# A helical minibinder against an H(+)-transporting ATPase

The target is part of an H(+)-transporting two-sector ATPase, an enzyme that couples proton movement to ATP synthesis or hydrolysis. Its site is a largely hydrophobic surface formed by several helices and an adjoining loop.

Target sequence: MLSPHVLGEDHYNTARGVQKVLQNYKNLQDIIAILGMDELSEDDKLTVARARKIQRFLSQPFHVAEVFTGALGKYVELKESISSFQGVLDGKYDDLPEQSFYMVGGIEEVISKAEKIAKDSAA

Starting binder: PSPKEREVENLYNEVMSLIPEIKDKEIASMWGAYTFIVIQVYKLTGIPDIFIEKLERIRENVREAILQ

Predicted complex (target, then binder):
Amino acid sequence: MLSPHVLGEDHYNTARGVQKVLQNYKNLQDIIAILGMDELSEDDKLTVARARKIQRFLSQPFHVAEVFTGALGKYVELKESISSFQGVLDGKYDDLPEQSFYMVGGIEEVISKAEKIAKDSAA
Amino acid sequence: PSPKEREVENLYNEVMSLIPEIKDKEIASMWGAYTFIVIQVYKLTGIPDIFIEKLERIRENVREAILQ
């Protein structure tokens, strides 16, 4: 179904989606600071959760540099990073704790951390 | 400068050195998208404006490379 011509538009659509969710989060921050998360609609809570996951995912600047430098030799790292952002926007990772996204090198590490957190909490 | 400011400066210098090597339009497109995302996140984290300006300059140079 998808053609090579669509792939470039997917990248820009993902970037615009991230911009939108972060802008919505910024607009909600005053409400959260005064009234707390519980006063938000469910859609707004999802927006906040997804925005915070994106922020945590980029918490490691050296990983950001490695993604950039890898792009010239390895298309895969850029494609996987952009795909991971789209997955967050689509709700694919809504069940994963925010903490799983902090100081990680990629989405597979997020998933591994989420499983470890779940096991530690169940114990 | 703080450790975080040094890391951003190193990123900027490394990325700027690689821009002339971009030959694939799809790779350049992904660079632009990824850089834009990083800028959006860093605007919310309180990084000084001078580093935001450096990241935006990277994005503009990648966009120009695509247009050439």

The binder has 68 residues in three helices, with helix 2 lying along the site. Nothing here rests on a binding measurement: structures and outcomes alike are predictions. Each mutant of the binder is made from the best design so far, the incumbent, and compared with it.

## The edges of helix 2

The first mutant changes Glu14 to Val, Glu26 to Asp and Phe36 to Tyr. Glu14 rests on target Thr69, Glu26 touches target Leu7 and hydrogen-bonds to Tyr75, and Phe36 covers target Ala15 and Gln19. It scores below the starting design and cannot be placed reliably. A shorter acid may fail to reach target Tyr75, but the effects cannot be separated.

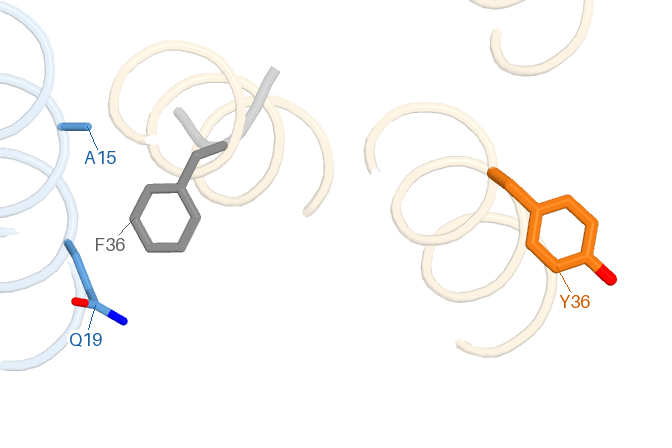
Phe36 to Tyr is overlaid on the earlier pose, with the old side chain gray, the new one orange, and target Ala15 and Gln19 blue. These views use one predicted model apiece and draw its polar contacts as dashes; some don't hold up in repeat predictions, and the text doesn't count them.

Next, Phe36 to Tyr is tried alone, over the same target Ala15 and Gln19. The score is essentially unchanged. Tyrosine keeps both contacts and reaches target Leu2, while binder Ser29 gains a hydrogen bond to the backbone of target Gly8. The hydroxyl seems tolerated, which points to the glutamate changes for the previous loss. Phe36 stays.

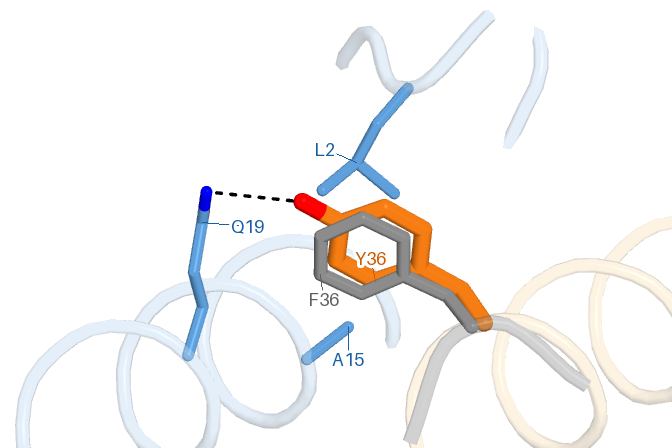
Phe36 to Tyr is shown with target Leu2, Ala15 and Gln19.

Ser2 to Gly near the N terminus, Gly32 to Asp in helix 2 and Glu60 to Lys in helix 3 all replace residues without persistent target contacts. The modelled interaction gets stronger, and this mutant becomes the incumbent. Asp32 now lies against target Tyr12 and hydrogen-bonds to it, while the other two remain unengaged. That bond, or removing a flexible glycine from the helix, could help, although no change is isolated.

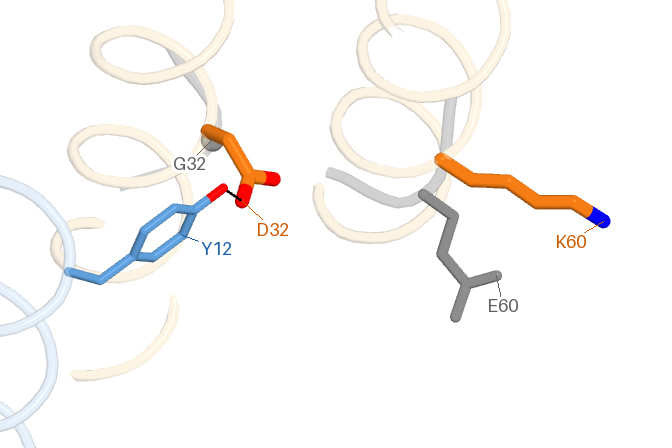
Gly32 to Asp and Glu60 to Lys appear with target Tyr12.

## The hydrophobic face of helix 2

Glu26 to Leu, Ala33 to Thr and Thr35 to Leu come together. In the incumbent, Glu26 grazes target Leu7 and His11, Ala33 sits on that same histidine, and Thr35 meets target Phe68. The mutant is inferior by the score, and its placement is uncertain. Extra bulk at positions 33 and 35 may crowd the interface.

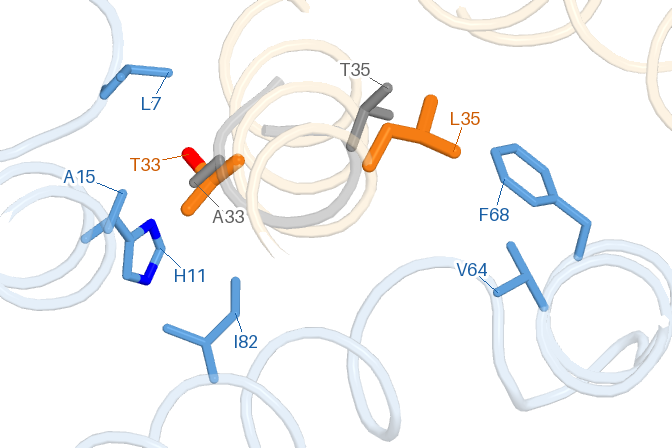
Ala33 to Thr and Thr35 to Leu are drawn near target His11, Ala15, Val64 and Phe68.

Met30 to Val shortens a side chain nestled among target His11, Tyr75, Leu78, Lys79 and Ile82. Predicted affinity hardly moves, so Met30 remains. Valine reaches the same neighbours, binder Tyr34 picks up target Ile82, and binder Glu7 leaves target Pro61. Apparently this patch does not need methionine's full length.

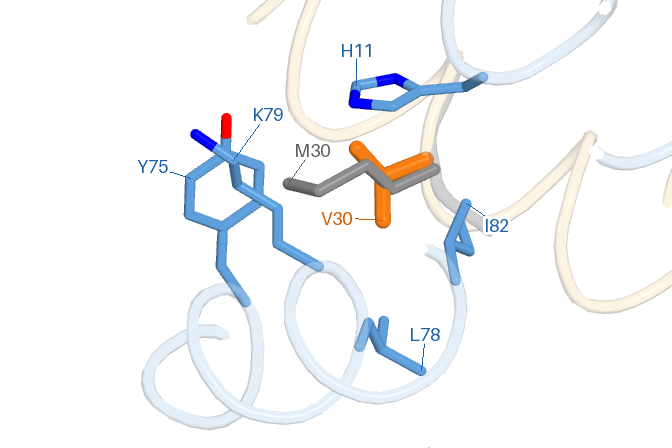
Met30 to Val sits among target His11, Tyr75, Leu78, Lys79 and Ile82.

Another mutant combines Glu21 to Gln, Trp31 to Phe and Phe36 to Tyr. Glu21, in helix 1, has no regular partner, Trp31 touches target Phe68 and Leu78, and Phe36 covers target Ala15 and Gln19. It scores level with the incumbent and is not kept. Phe31 retains target Leu78 but trades Phe68 for Ala71 and Leu72, and binder Tyr36 again reaches target Leu2. Binder Tyr34 and Thr35 also lose target Phe68, so gains and losses may cancel.

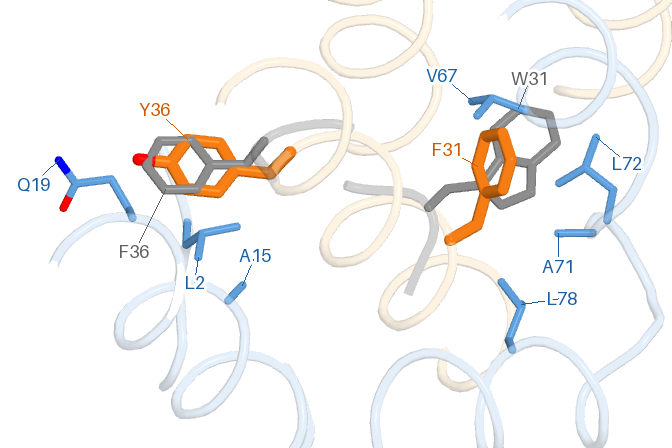
Trp31 to Phe and Phe36 to Tyr are shown with target Leu2, Gln19, Ala71, Leu72 and Leu78.

Asp32 to Leu, Tyr34 to Phe and Val38 to Leu follow. Asp32 bonds to target Tyr12, Tyr34 lies among target Val67, Phe68, Leu78, Ser81 and Phe85, and Val38 meets target Val64 and Phe68. The combination is predicted to destabilize the complex and yields no dependable pose. Leu32 cannot make the side-chain hydrogen bond, but the missing hydroxyl or the larger Leu38 could also matter.

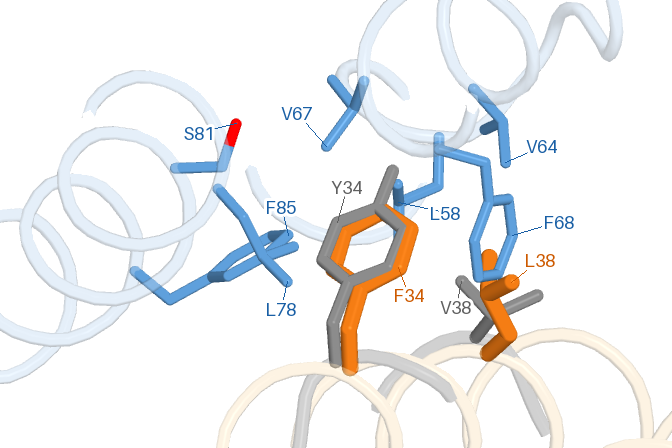
Tyr34 to Phe and Val38 to Leu appear with target Val64, Phe68, Leu78, Ser81 and Phe85.

Glu21 to Arg, Tyr34 to Arg and Phe36 to Tyr alter, respectively, an unengaged position, the ring beside target Leu78 and Phe85, and the ring over target Ala15 and Gln19. This mutant scores far below the incumbent, with its binding mode unresolved. Since Tyr36 alone is neutral and position 21 lacks contacts, Arg34 is the likeliest cause, bringing charge into mostly nonpolar surroundings.

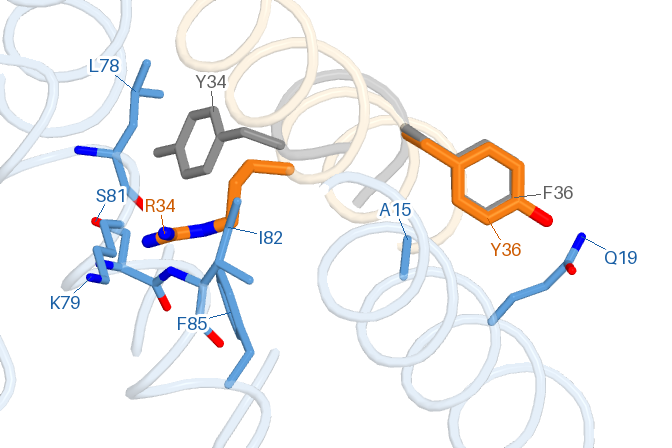
Tyr34 to Arg and Phe36 to Tyr are overlaid on the earlier pose near target Ala15, Gln19, Leu78 and Phe85.

## The loop after helix 2 and its flanking helices

Ile47 to Lys changes a loop residue that makes no lasting contact with the target. The modelled interaction gets much stronger, and Lys47 is carried forward. The lysine has no lasting contact either, but the binder shifts. Its Tyr34 now hydrogen-bonds to target Glu66 and its Leu44 reaches target Tyr25, while helix 1 gives up contacts with target Pro61, Phe68 and Thr69. In this pose, Lys54 of binder helix 3 forms a salt bridge with target Glu66. A charged, water-loving loop residue may favor this arrangement, but its own contacts do not explain the gain.

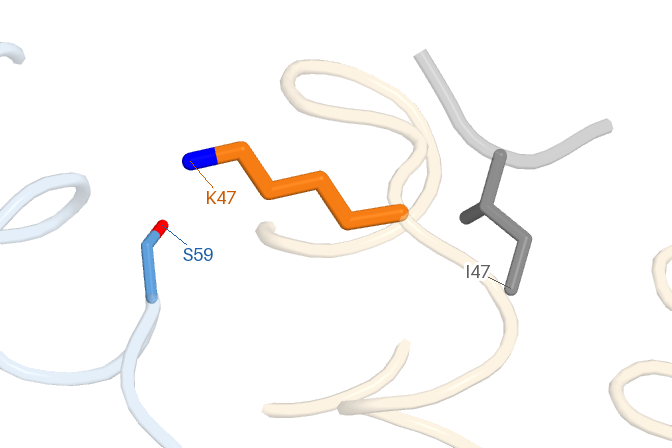
Ile47 to Lys is shown near target Ser59, with the old binder overlaid on the new pose.

The next changes are Ile37 to Tyr, Lys54 to Trp and Gln68 to Phe. Ile37 fits against target Ala15, Val18 and Phe85. Lys54 has its salt bridge and hydrogen bonds to the backbone of target Leu58 and Gln60, while the binder's terminal Gln68 is free. Together they are expected to reduce affinity sharply, and no trustworthy pose emerges. Tyrosine may overfill the pocket, and tryptophan cannot reproduce lysine's polar network.

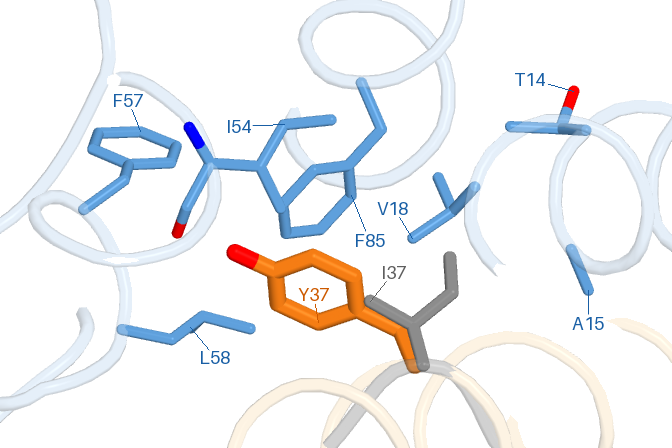
Ile37 to Tyr is overlaid on the earlier pose among target Ala15, Val18, Leu58 and Phe85.

Ile37 to Trp, in the same pocket, comes with Thr45 to Asn and Ala65 to His. Thr45 hydrogen-bonds to target Gln55, and Ala65 only brushes target Tyr75. By the score this mutant is far inferior, and its position is unclear. The bulky indole is a plausible cause, though disturbing the Thr45 bond may contribute.

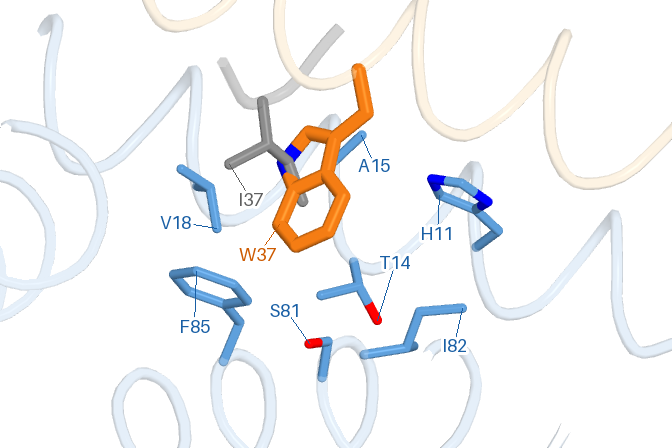
Ile37 to Trp is drawn with target Ala15, Val18, Ile82 and Phe85.

## Beside target His11 and Tyr12

Ala33 to Ser adds a hydroxyl to the small residue resting on target His11. The modelled interaction is about as strong as before, and Ala33 stays. Serine keeps the contact and hydrogen-bonds to the histidine's backbone, while binder Lys60 reaches target Phe68. The new bond may only repay the cost of taking a hydroxyl out of water.

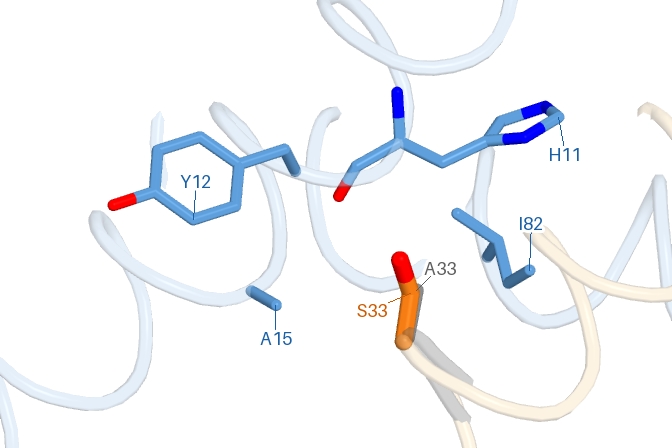
Ala33 to Ser appears with target His11, Tyr12, Ala15 and Ile82.

Asp32 to Asn removes the charge from a residue that, since the pose shifted, no longer holds target Tyr12. No real change in affinity is expected, and Asp32 is retained. Asparagine touches target Leu2. The negative charge seems dispensable in this pose.

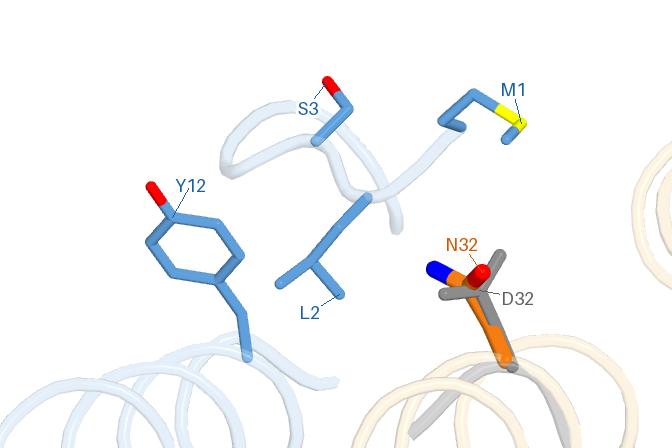
Asp32 to Asn is shown with target Met1, Leu2, Ser3 and Tyr12.

## Around target Leu58, Glu66 and Phe85

Val41 to Met, Lys54 to Arg and Ile58 to Arg each lengthen a side chain. Val41 touches target Leu58, Lys54 links the target backbone to Glu66, and binder Ile58 skims that same glutamate. The modelled interaction gets much weaker, leaving no reliable structure. Arginine preserves the charge at position 54 but may not fit lysine's bonding geometry, and crowding by either other change is also possible.

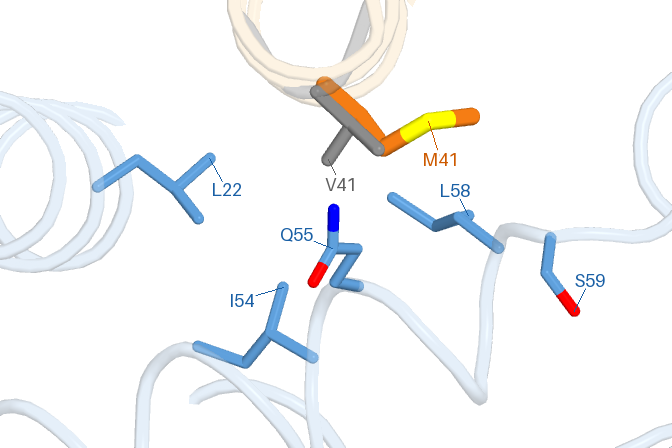
Val41 to Met is drawn among target Leu22, Ile54, Gln55, Leu58 and Ser59.

Ile37 to Leu swaps one isomer for another against target Ala15, Val18 and Phe85. It scores far below the incumbent. Leucine touches the same residues, so the contacts do not explain the loss. The pocket probably selects for isoleucine's particular shape, which would also fit the results with tyrosine and tryptophan.

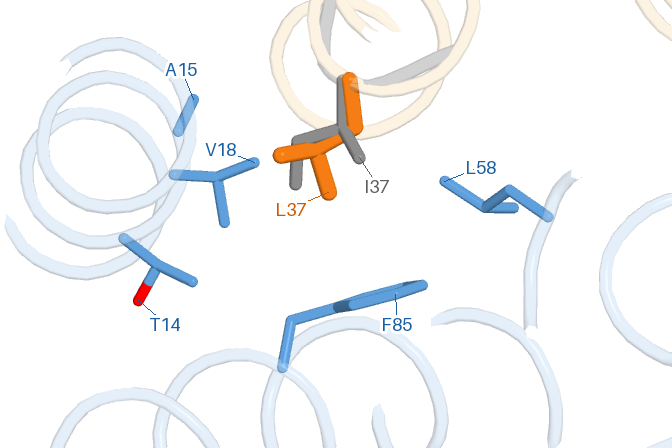
Ile37 to Leu appears with target Thr14, Ala15, Val18, Leu58 and Phe85.

Glu26 to Ile, Lys54 to Glu and Ile58 to Thr change, respectively, a light contact with target His11, the salt bridge to target Glu66, and a glancing contact with that glutamate. They are predicted to destabilize the complex greatly, and the pose is undetermined. Charge reversal is the chief suspect, since Glu54 would repel target Glu66 and could not donate lysine's hydrogen bonds.

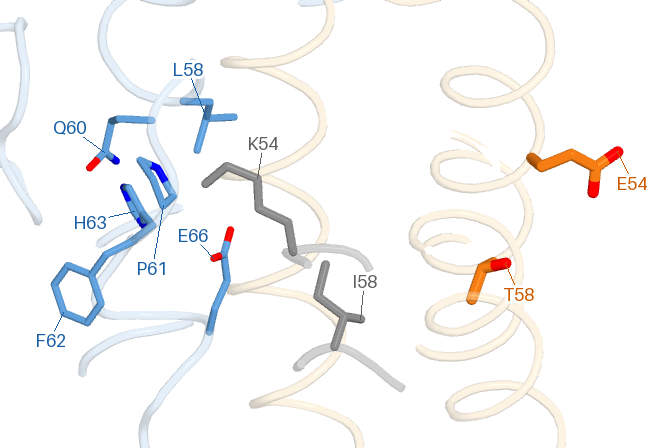
Lys54 to Glu and Ile58 to Thr are overlaid on the earlier pose near target Leu58, Gln60 and Glu66.

## The whole interface

The best design carries Ser2 to Gly, Gly32 to Asp, Ile47 to Lys and Glu60 to Lys, and scores far above the start.

Final binder: PGPKEREVENLYNEVMSLIPEIKDKEIASMWDAYTFIVIQVYKLTGKPDIFIEKLERIRKNVREAILQ

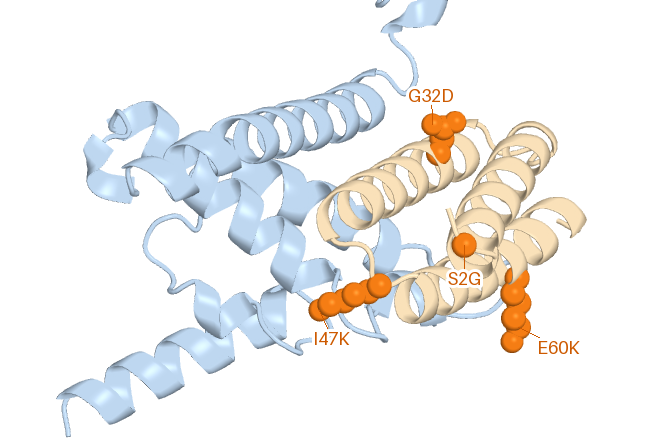
The final complex has the target pale blue, the binder pale orange, and side chains that differ from the start as orange spheres.

The predictions favor a closely fitted hydrophobic face on helix 2. The clearest requirement is isoleucine at position 37, against target Ala15, Val18 and Phe85, where even leucine is costly. Tyrosine suits position 34, with its ring on target Leu78 and Phe85 and hydrogen bonds to target His63 and Glu66. There is more latitude elsewhere: Met or Val at 30, Asp or Asn at 32, Ala or Ser at 33, Phe or Tyr at 36, and probably Trp or Phe at 31.

Beside that face, the favored design is polar. Its Thr45 bonds to target Gln55, its Lys54 and Arg57 pair with target Glu66, and lysine is much preferred to isoleucine at loop position 47. The predictions argue against aromatic bulk at 37, charge at 34 and replacing Lys54, although those warnings come from mutants carrying several changes.